The starting design is a nanobody modelled against peptide methionine sulfoxide reductase MsrA, an enzyme that repairs oxidized methionine.

Starting nanobody: EVQLVESGGGLVQPGGSLRLSCAASGRTFNFKIMAWYRQAPGKGRELVAGIVTYYRAIYADSVKGRFTISRDNAKNTLYLQMNSLRPEDTAVYYCAAIRIPRGDLTVRDPEAYDYWGQGTLVTVSS

Target MsrA: MKATFGAGCFWHVEDLLSKTKGVKSTQVGYIGGNLPNPTYEEVCTDRTGHAEAVEVEYDPNEISYEELLDVFWNNHNPTTLNRQGPDVGIQYRSAIFYHDEKQKEVAEKSKTQLDSSGKFNDPIVTEITPAPTFYKAEEYHQKYFKKNGF

Here is the predicted structure of the unmutated complex.
Amino acid sequence: MKATFGAGCFWHVEDLLSKTKGVKSTQVGYIGGNLPNPTYEEVCTDRTGHAEAVEVEYDPNEISYEELLDVFWNNHNPTTLNRQGPDVGIQYRSAIFYHDEKQKEVAEKSKTQLDSSGKFNDPIVTEITPAPTFYKAEEYHQKYFKKNGF
Amino acid sequence: EVQLVESGGGLVQPGGSLRLSCAASGRTFNFKIMAWYRQAPGKGRELVAGIVTYYRAIYADSVKGRFTISRDNAKNTLYLQMNSLRPEDTAVYYCAAIRIPRGDLTVRDPEAYDYWGQGTLVTVSS
């Protein structure tokens, strides 16, 4: 099954998800903007509307979508609009790109529960939208931490 | 144009400490990858430590546990804290940054780096 998340720099997000049990493969890319087949340089203008994102294939017998969402929520700041720490821009936004209505319902429920939990001082701003076309990023971005020994 | 300028080198006794700084000037300091390299006389440049933004650092095996890389984006500065210095640490130390990653090169390849400082000499001797 597929799941697609934006949570800041996709190098870090891919490293995290690729090490998660039940995740079988990962790709980093660009999604949610208006420019088809964008380059990294074009996305970095912050004018394309694309997020940096990771798309995973996971085995639902080994990990649930709810468990993937726990990994997502616990490993970034979902309260900062269009930024992740020092990375400022729409490209670094917190986002869940759902692939079906079940993922939408689970994602929206998890966001509401987390907002009401008091865990964060500010409201959760994560975008929850249907997954449009995912544009795979340049090969040098794929598995960047693994390739470089980080 | 970005310029990288190292400072903090000098002569130190074995077992001593130094802190190197690398100031970036020019455009906004937004390199996701920066590193310290060193070059001893008659040898090639070798990675000492690398850092990806605020997430992770790697170290050459010869410096693990003794050296710490860090960066301060507010000051546009990369640091290398060097403790328990040894004579074999004697080298010119270079600050470097990657502008455009290449798929066939790693952070351990000097050819991966687009920007280099002029270097600062560290001499470890009694």

Residues are numbered sequentially along each chain, not by an antibody scheme. Every structure here is computed, and every verdict on binding is a prediction drawn from scoring the modelled interface.

All three binding loops meet at the target's Trp11, which lies against the binder's Lys32 and Ile33 from CDR1, Val52 from CDR2 and Pro101 from CDR3. The binder's Val52, Arg56 and Ile58 also gather around the target's Phe150. Among the polar links, Arg56 forms a salt bridge with the target's Asp15, and the backbone of binder Val107 hydrogen-bonds to the target's Asn148.

## Ala57Leu/Pro101Leu

What happens when leucine enters both CDR2 and CDR3, as Ala57Leu/Pro101Leu?

Result: The mutant is predicted to bind worse than the starting design. Ala57 only grazes the target's Phe150, while Pro101 rests on its Trp11 and Tyr140. Losing the rigid proline may loosen that fit, but the mutant cannot be placed reliably, and neither mutation can be singled out.

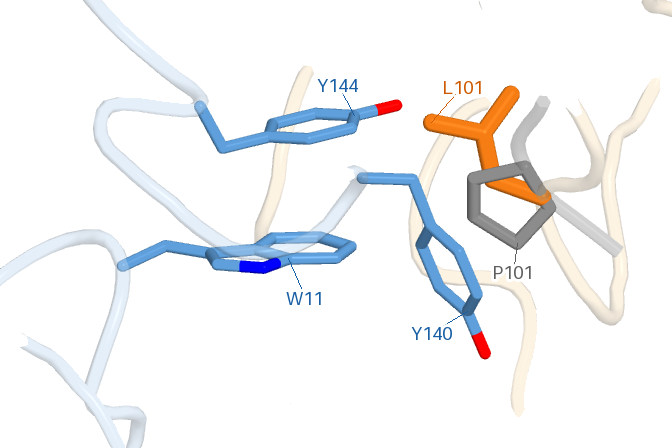
Pro101Leu is overlaid on the earlier pose, with the old side chain gray, the new one orange, and the target's Trp11, Tyr140 and Tyr144 blue. The close-ups each come from a single predicted structure, whose polar contacts are dashed; the text counts only contacts that most of the models share.

## Tyr55Phe/Leu105Ile

Does it matter if Tyr55Phe/Leu105Ile removes a hydroxyl in CDR2 and moves a side-chain branch in CDR3?

Result: The pair is predicted to be tolerated, with no clear gain, and is not kept. Phe55 lies against the target's His12 as tyrosine does, suggesting that the ring suffices. Ile105 brushes the target's Tyr144, whereas leucine has no lasting partner. New polar links from binder Asn30 and Lys32 to the target's Pro86 and Asp87 bring no net benefit.

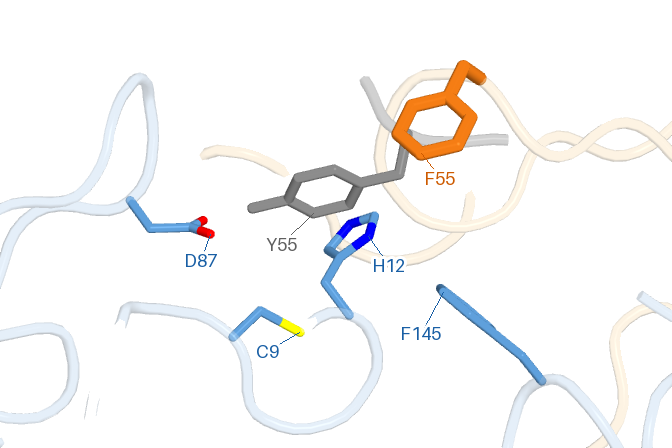
Tyr55Phe is shown with the target's Cys9, His12, Asp87 and Phe145.

## Gly103Met

How does CDR3 respond when Gly103Met adds a long, nonpolar side chain?

Result: This mutant is a poorer predicted binder, so the starting design stands. Gly103 has only slight contact with the target's Tyr140. The mutant's position is too uncertain for its contacts to explain the decline.

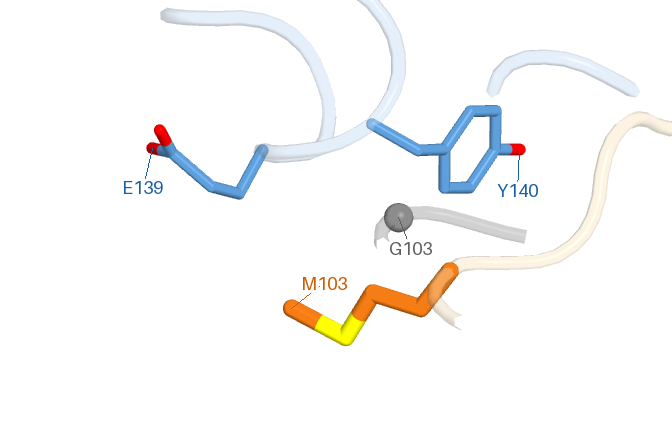
Gly103Met appears beside the target's Glu139 and Tyr140.

## Tyr54Asp

What if Tyr54Asp trades an aromatic ring in CDR2 for a short acid?

Result: The mutation is predicted to be advantageous, and this mutant becomes the running best. Tyr54 leans on the target's Pro86, whereas Asp54 meets its His12 and hydrogen-bonds to it, a natural pairing for a carboxylate. The binder's Tyr55 loses His12, but its Asn73 picks up Pro86, and the target's Asp87 gains a salt bridge from binder Lys32 and a hydrogen bond from binder Thr53. The smaller residue may let its neighbors settle more favorably.

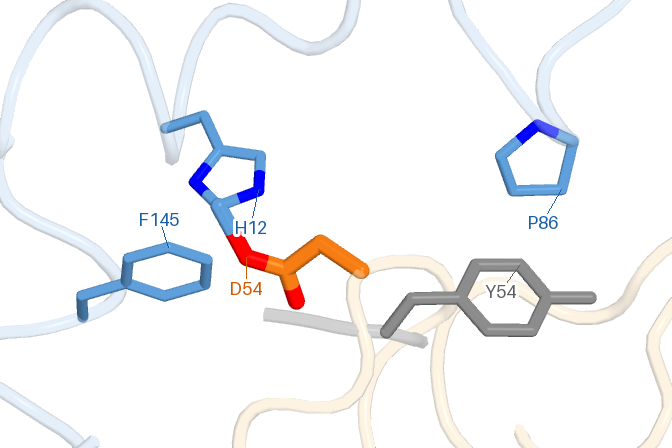
Tyr54Asp is drawn with the target's His12, Pro86 and Phe145.

## Arg102Met/Gly103Asp

What follows when Arg102Met/Gly103Asp takes a positive charge from CDR3 and adds a negative one?

Result: The mutant is superior by the score, and both mutations are carried forward. Both old residues merely skim the target's Tyr140, as does Asp103. Met102, however, lies against the target's Glu41, and binder Ile100 reaches its Cys44. Closer loop packing may explain the gain, though the two mutations cannot be credited separately.

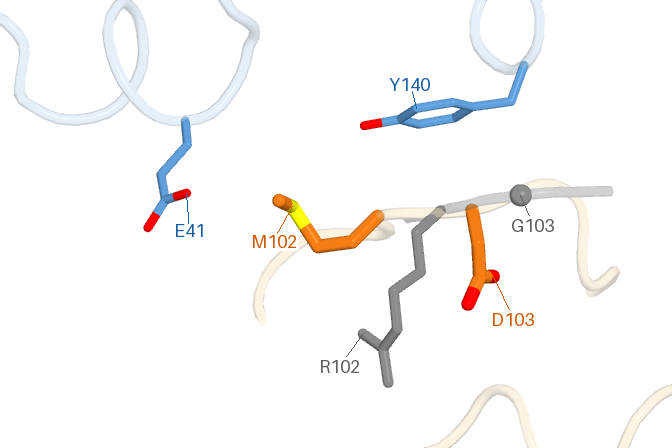
Arg102Met/Gly103Asp is shown near the target's Glu41 and Tyr140.

## Asp54Tyr

With CDR3 altered, what does restoring the original CDR2 residue through Asp54Tyr do?

Result: The reversal is predicted to bind far worse, so Asp54 stays. By now Asp54 only brushes the target's His12, Pro86 and Phe145, while tyrosine rests on Pro86 and hydrogen-bonds to the target's Asp87. Binder Lys32 and Thr53 also gain contacts, although binder Val107 loses the target's Phe150. These contacts do not readily explain so large a drop, but both comparisons at this position favor aspartate.

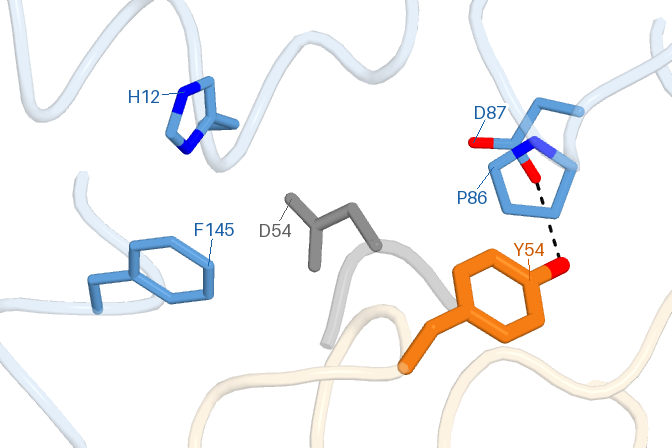
Asp54Tyr appears among the target's His12, Pro86, Asp87 and Phe145.

## Ile58Met

Does side-chain shape matter when Ile58Met swaps one nonpolar CDR2 residue for another?

Result: The mutant is a better predicted binder and takes over as the running best. Both residues sit against the target's Gly149 and Phe150, and binder Pro101 now also meets the target's Tyr40. Unbranched, flexible methionine may fit the same patch in a way that seats the rest of the binder better.

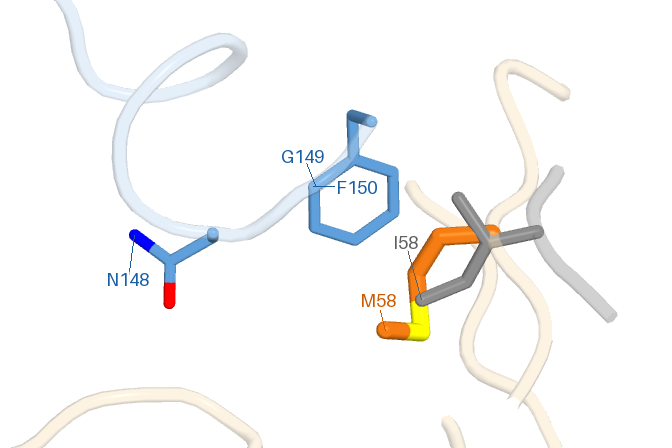
Ile58Met is drawn beside the target's Asn148, Gly149 and Phe150.

## Lys32Val/Asp103Tyr

What comes of replacing charged residues in CDR1 and CDR3 with Lys32Val/Asp103Tyr?

Result: The pair is predicted to be severely damaging and is dropped. Val32 keeps contact with the target's Trp11 but cannot make lysine's salt bridge to its Asp87. Tyr103, like aspartate, hardly engages the target's Tyr140, and binder Met102 leaves the target's Glu41. The missing salt bridge is a plausible cause, though it is not tested alone.

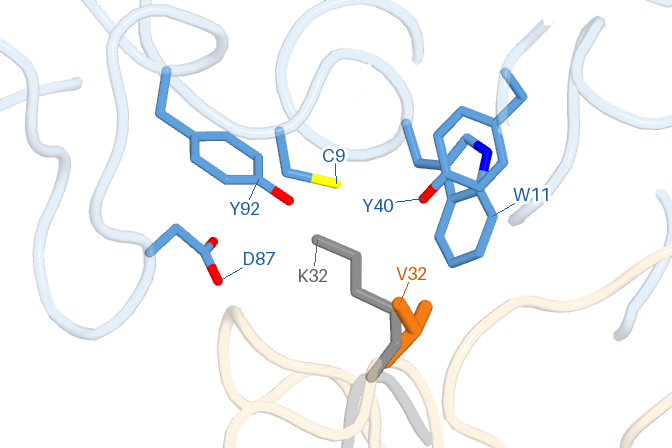
Lys32Val is shown with the target's Cys9, Trp11, Tyr40, Asp87 and Tyr92.

## Met58Phe/Asp103Glu

How does Met58Phe/Asp103Glu fare, with a ring in CDR2 and a longer acid in CDR3?

Result: It is far inferior by the score and is set aside. Met58 covers the target's Gly149 and Phe150, while Asp103 sits at the fringe of its Tyr140. A rigid ring might not fit where methionine does, but with no dependable model of this complex, that remains a guess.

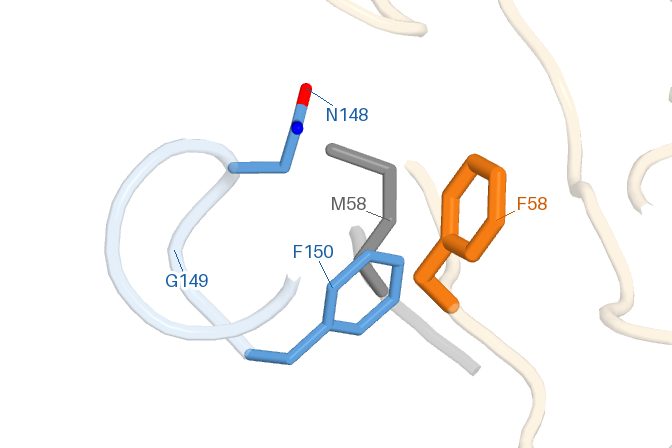
Met58Phe appears with the target's Asn148, Gly149 and Phe150.

## Arg56Met

What happens when Arg56Met keeps a long side chain in CDR2 but removes its charge?

Result: The mutant is predicted to bind much worse, and arginine is retained. Methionine still lies on the target's Phe145 and Phe150 and avoids arginine's closeness to the like-charged target Lys19. Yet it gives up the salt bridge to the target's Asp15 and the hydrogen bond to the Phe150 backbone. Binder Thr53, Met58 and Pro101 also lose contacts, while Tyr55 and Asp104 gain some. Arginine's polar links appear to outweigh any repulsion.

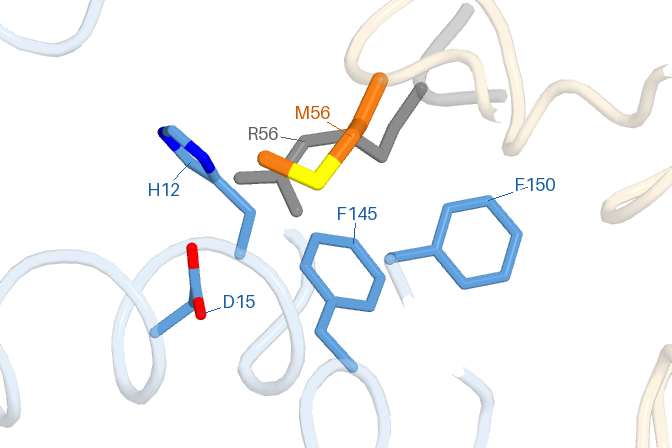
Arg56Met is drawn among the target's His12, Asp15, Phe145 and Phe150.

## Ala57Met/Thr106Tyr

What does added bulk in CDR2 and CDR3 do in Ala57Met/Thr106Tyr?

Result: This is a much poorer predicted binder, and neither mutation is kept. Ala57 and Thr106 make only glancing contact with the target's Phe150 and Asn148, respectively. No trustworthy placement emerges for the mutant, so the cause stays open.

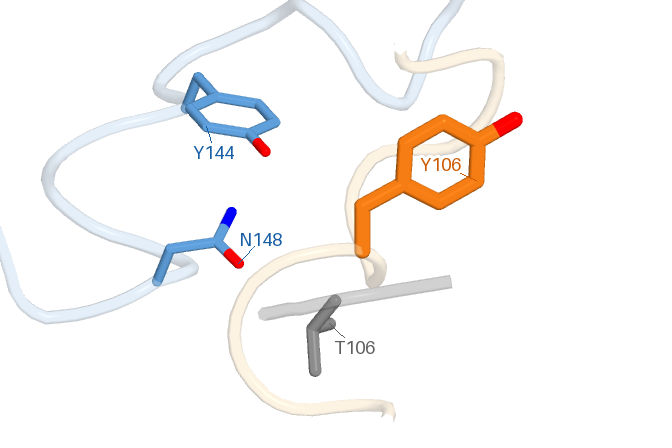
Thr106Tyr is overlaid on the earlier pose beside the target's Tyr144 and Asn148.

## Gly50Ala

Does one methyl group, added to CDR2 by Gly50Ala, make a difference?

Result: The mutant is about level by the score, and the running best keeps glycine. Alanine turns a faint touch on the target's Phe150 into real packing. There seems to be room for the methyl but little reward for it.

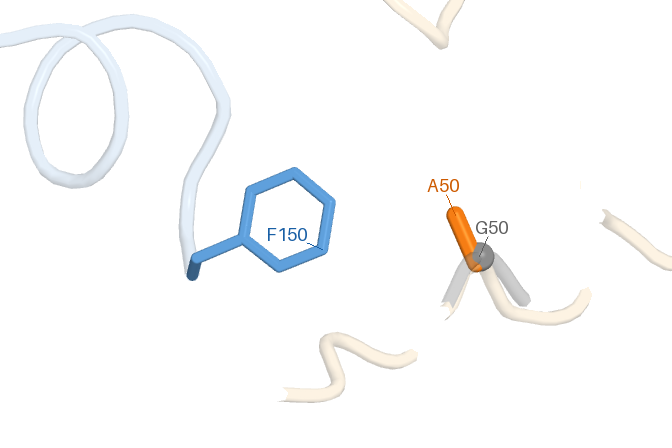
Gly50Ala is shown next to the target's Phe150.

## Ala57Thr

What about Ala57Thr, which puts a branched, polar side chain into CDR2?

Result: The mutation is predicted to be highly damaging and is discarded. Either residue scarcely reaches the target's Phe150, so the differences lie elsewhere. Binder Ile100 loses the target's Tyr40 and Cys44, and Met102 loses its Glu41, while other binder residues gain contact with the target's Tyr140 and Phe150. Position 57 may therefore influence how the whole binder sits.

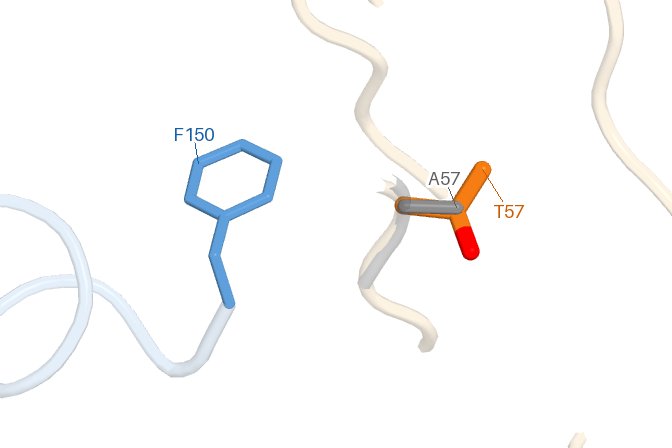
Ala57Thr appears beside the target's Phe150.

## Asp104Glu

What changes when Asp104Glu lengthens a CDR3 acid by one carbon?

Result: The mutant is inferior by the score and is not adopted. Glutamate settles against the target's Tyr140, which aspartate only grazes. That closer contact does not explain the decline.

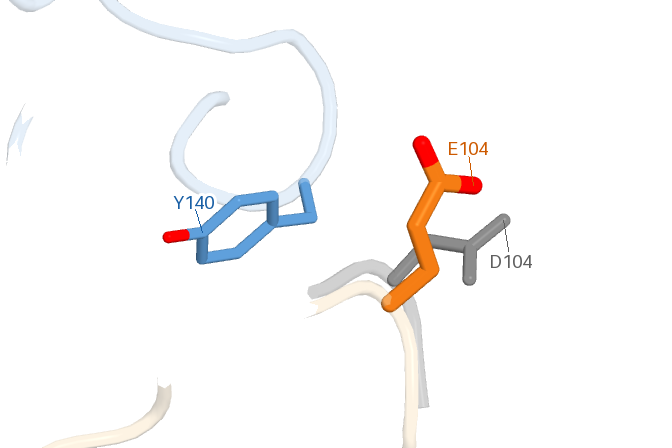
Asp104Glu is drawn with the target's Tyr140.

## Asp104Phe

And if Asp104Phe places an aromatic ring at the same position?

Result: The mutant is predicted to bind far worse, so aspartate remains. Phenylalanine is just as marginal against the target's Tyr140. Taken with the glutamate mutant, this suggests that both short length and charge matter, perhaps for loop shape.

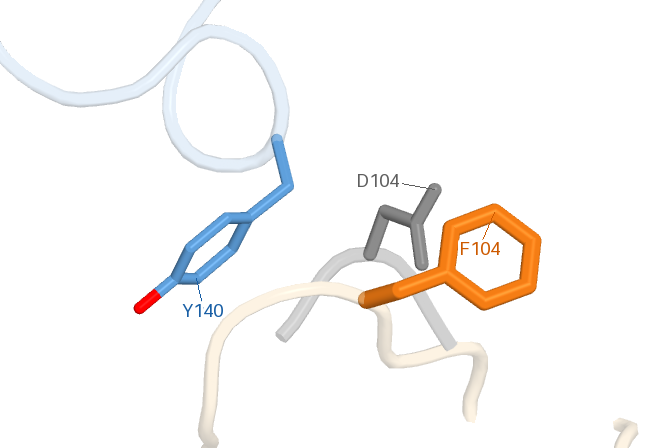
Asp104Phe is shown near the target's Tyr140.

## Ile51Phe/Arg56Lys

How does CDR2 take Ile51Phe/Arg56Lys, which adds a ring and exchanges one base for another?

Result: The pair is predicted to be very damaging and is left behind. Ile51 has little contact with the target's Phe150, while Arg56 links to both the target's Asp15 and the Phe150 backbone. Lysine may be unable to bridge both, but the mutant's placement is uncertain, and Phe51 could equally be responsible.

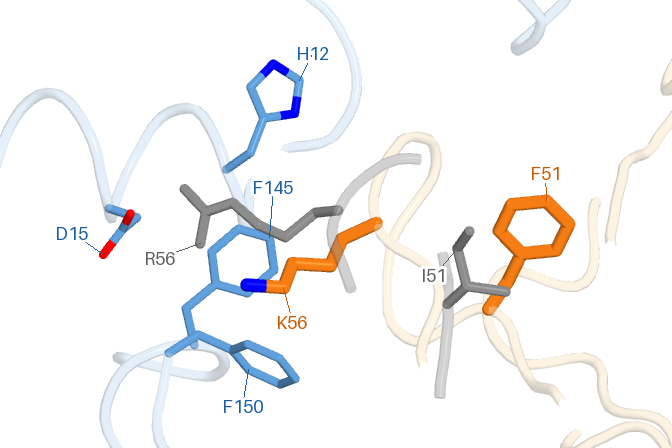
Ile51Phe/Arg56Lys appears with the target's His12, Asp15, Phe145 and Phe150.

## The final design and what the target favors

The overall best is Tyr54Asp/Ile58Met/Arg102Met/Gly103Asp, which has a confidently modelled interface and is predicted to bind far better than the start.

Final nanobody: EVQLVESGGGLVQPGGSLRLSCAASGRTFNFKIMAWYRQAPGKGRELVAGIVTDYRAMYADSVKGRFTISRDNAKNTLYLQMNSLRPEDTAVYYCAAIRIPMDDLTVRDPEAYDYWGQGTLVTVSS

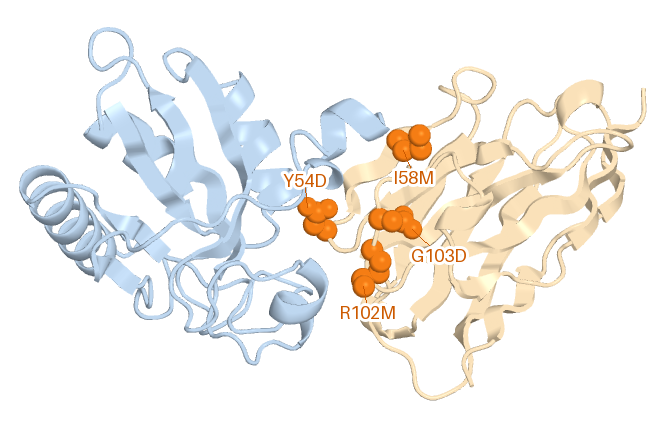
The final complex shows the target in pale blue and the binder in pale orange, with side chains that differ from the start as orange spheres.

The predictions favor nonpolar cover for the target's aromatic residues. Binder Lys32, Ile33, Val52 and Pro101 surround the target's Trp11, while Val52, Arg56, Val107 and a flexible methionine at 58 cover its Phe150. The binder's Ile100 and Met102 extend the packing to the target's Tyr40, Cys44 and Glu41.

Around this core, they favor matched polar partners: arginine at binder position 56 for the target's Asp15, Lys32 and Thr53 for its Asp87, and hydrogen bonds from Val107 and Arg108 to its Asn148. Aspartate is preferred at binder positions 54 and 104 despite little direct contact, and it accompanies Met102 at 103.

They argue against removing the charge of Arg56, returning tyrosine to 54, or enlarging Ala57 or Asp104, and less directly against giving up Lys32 or Pro101. An added contact alone is a poor guide, since several mutants gain one without any predicted gain in binding.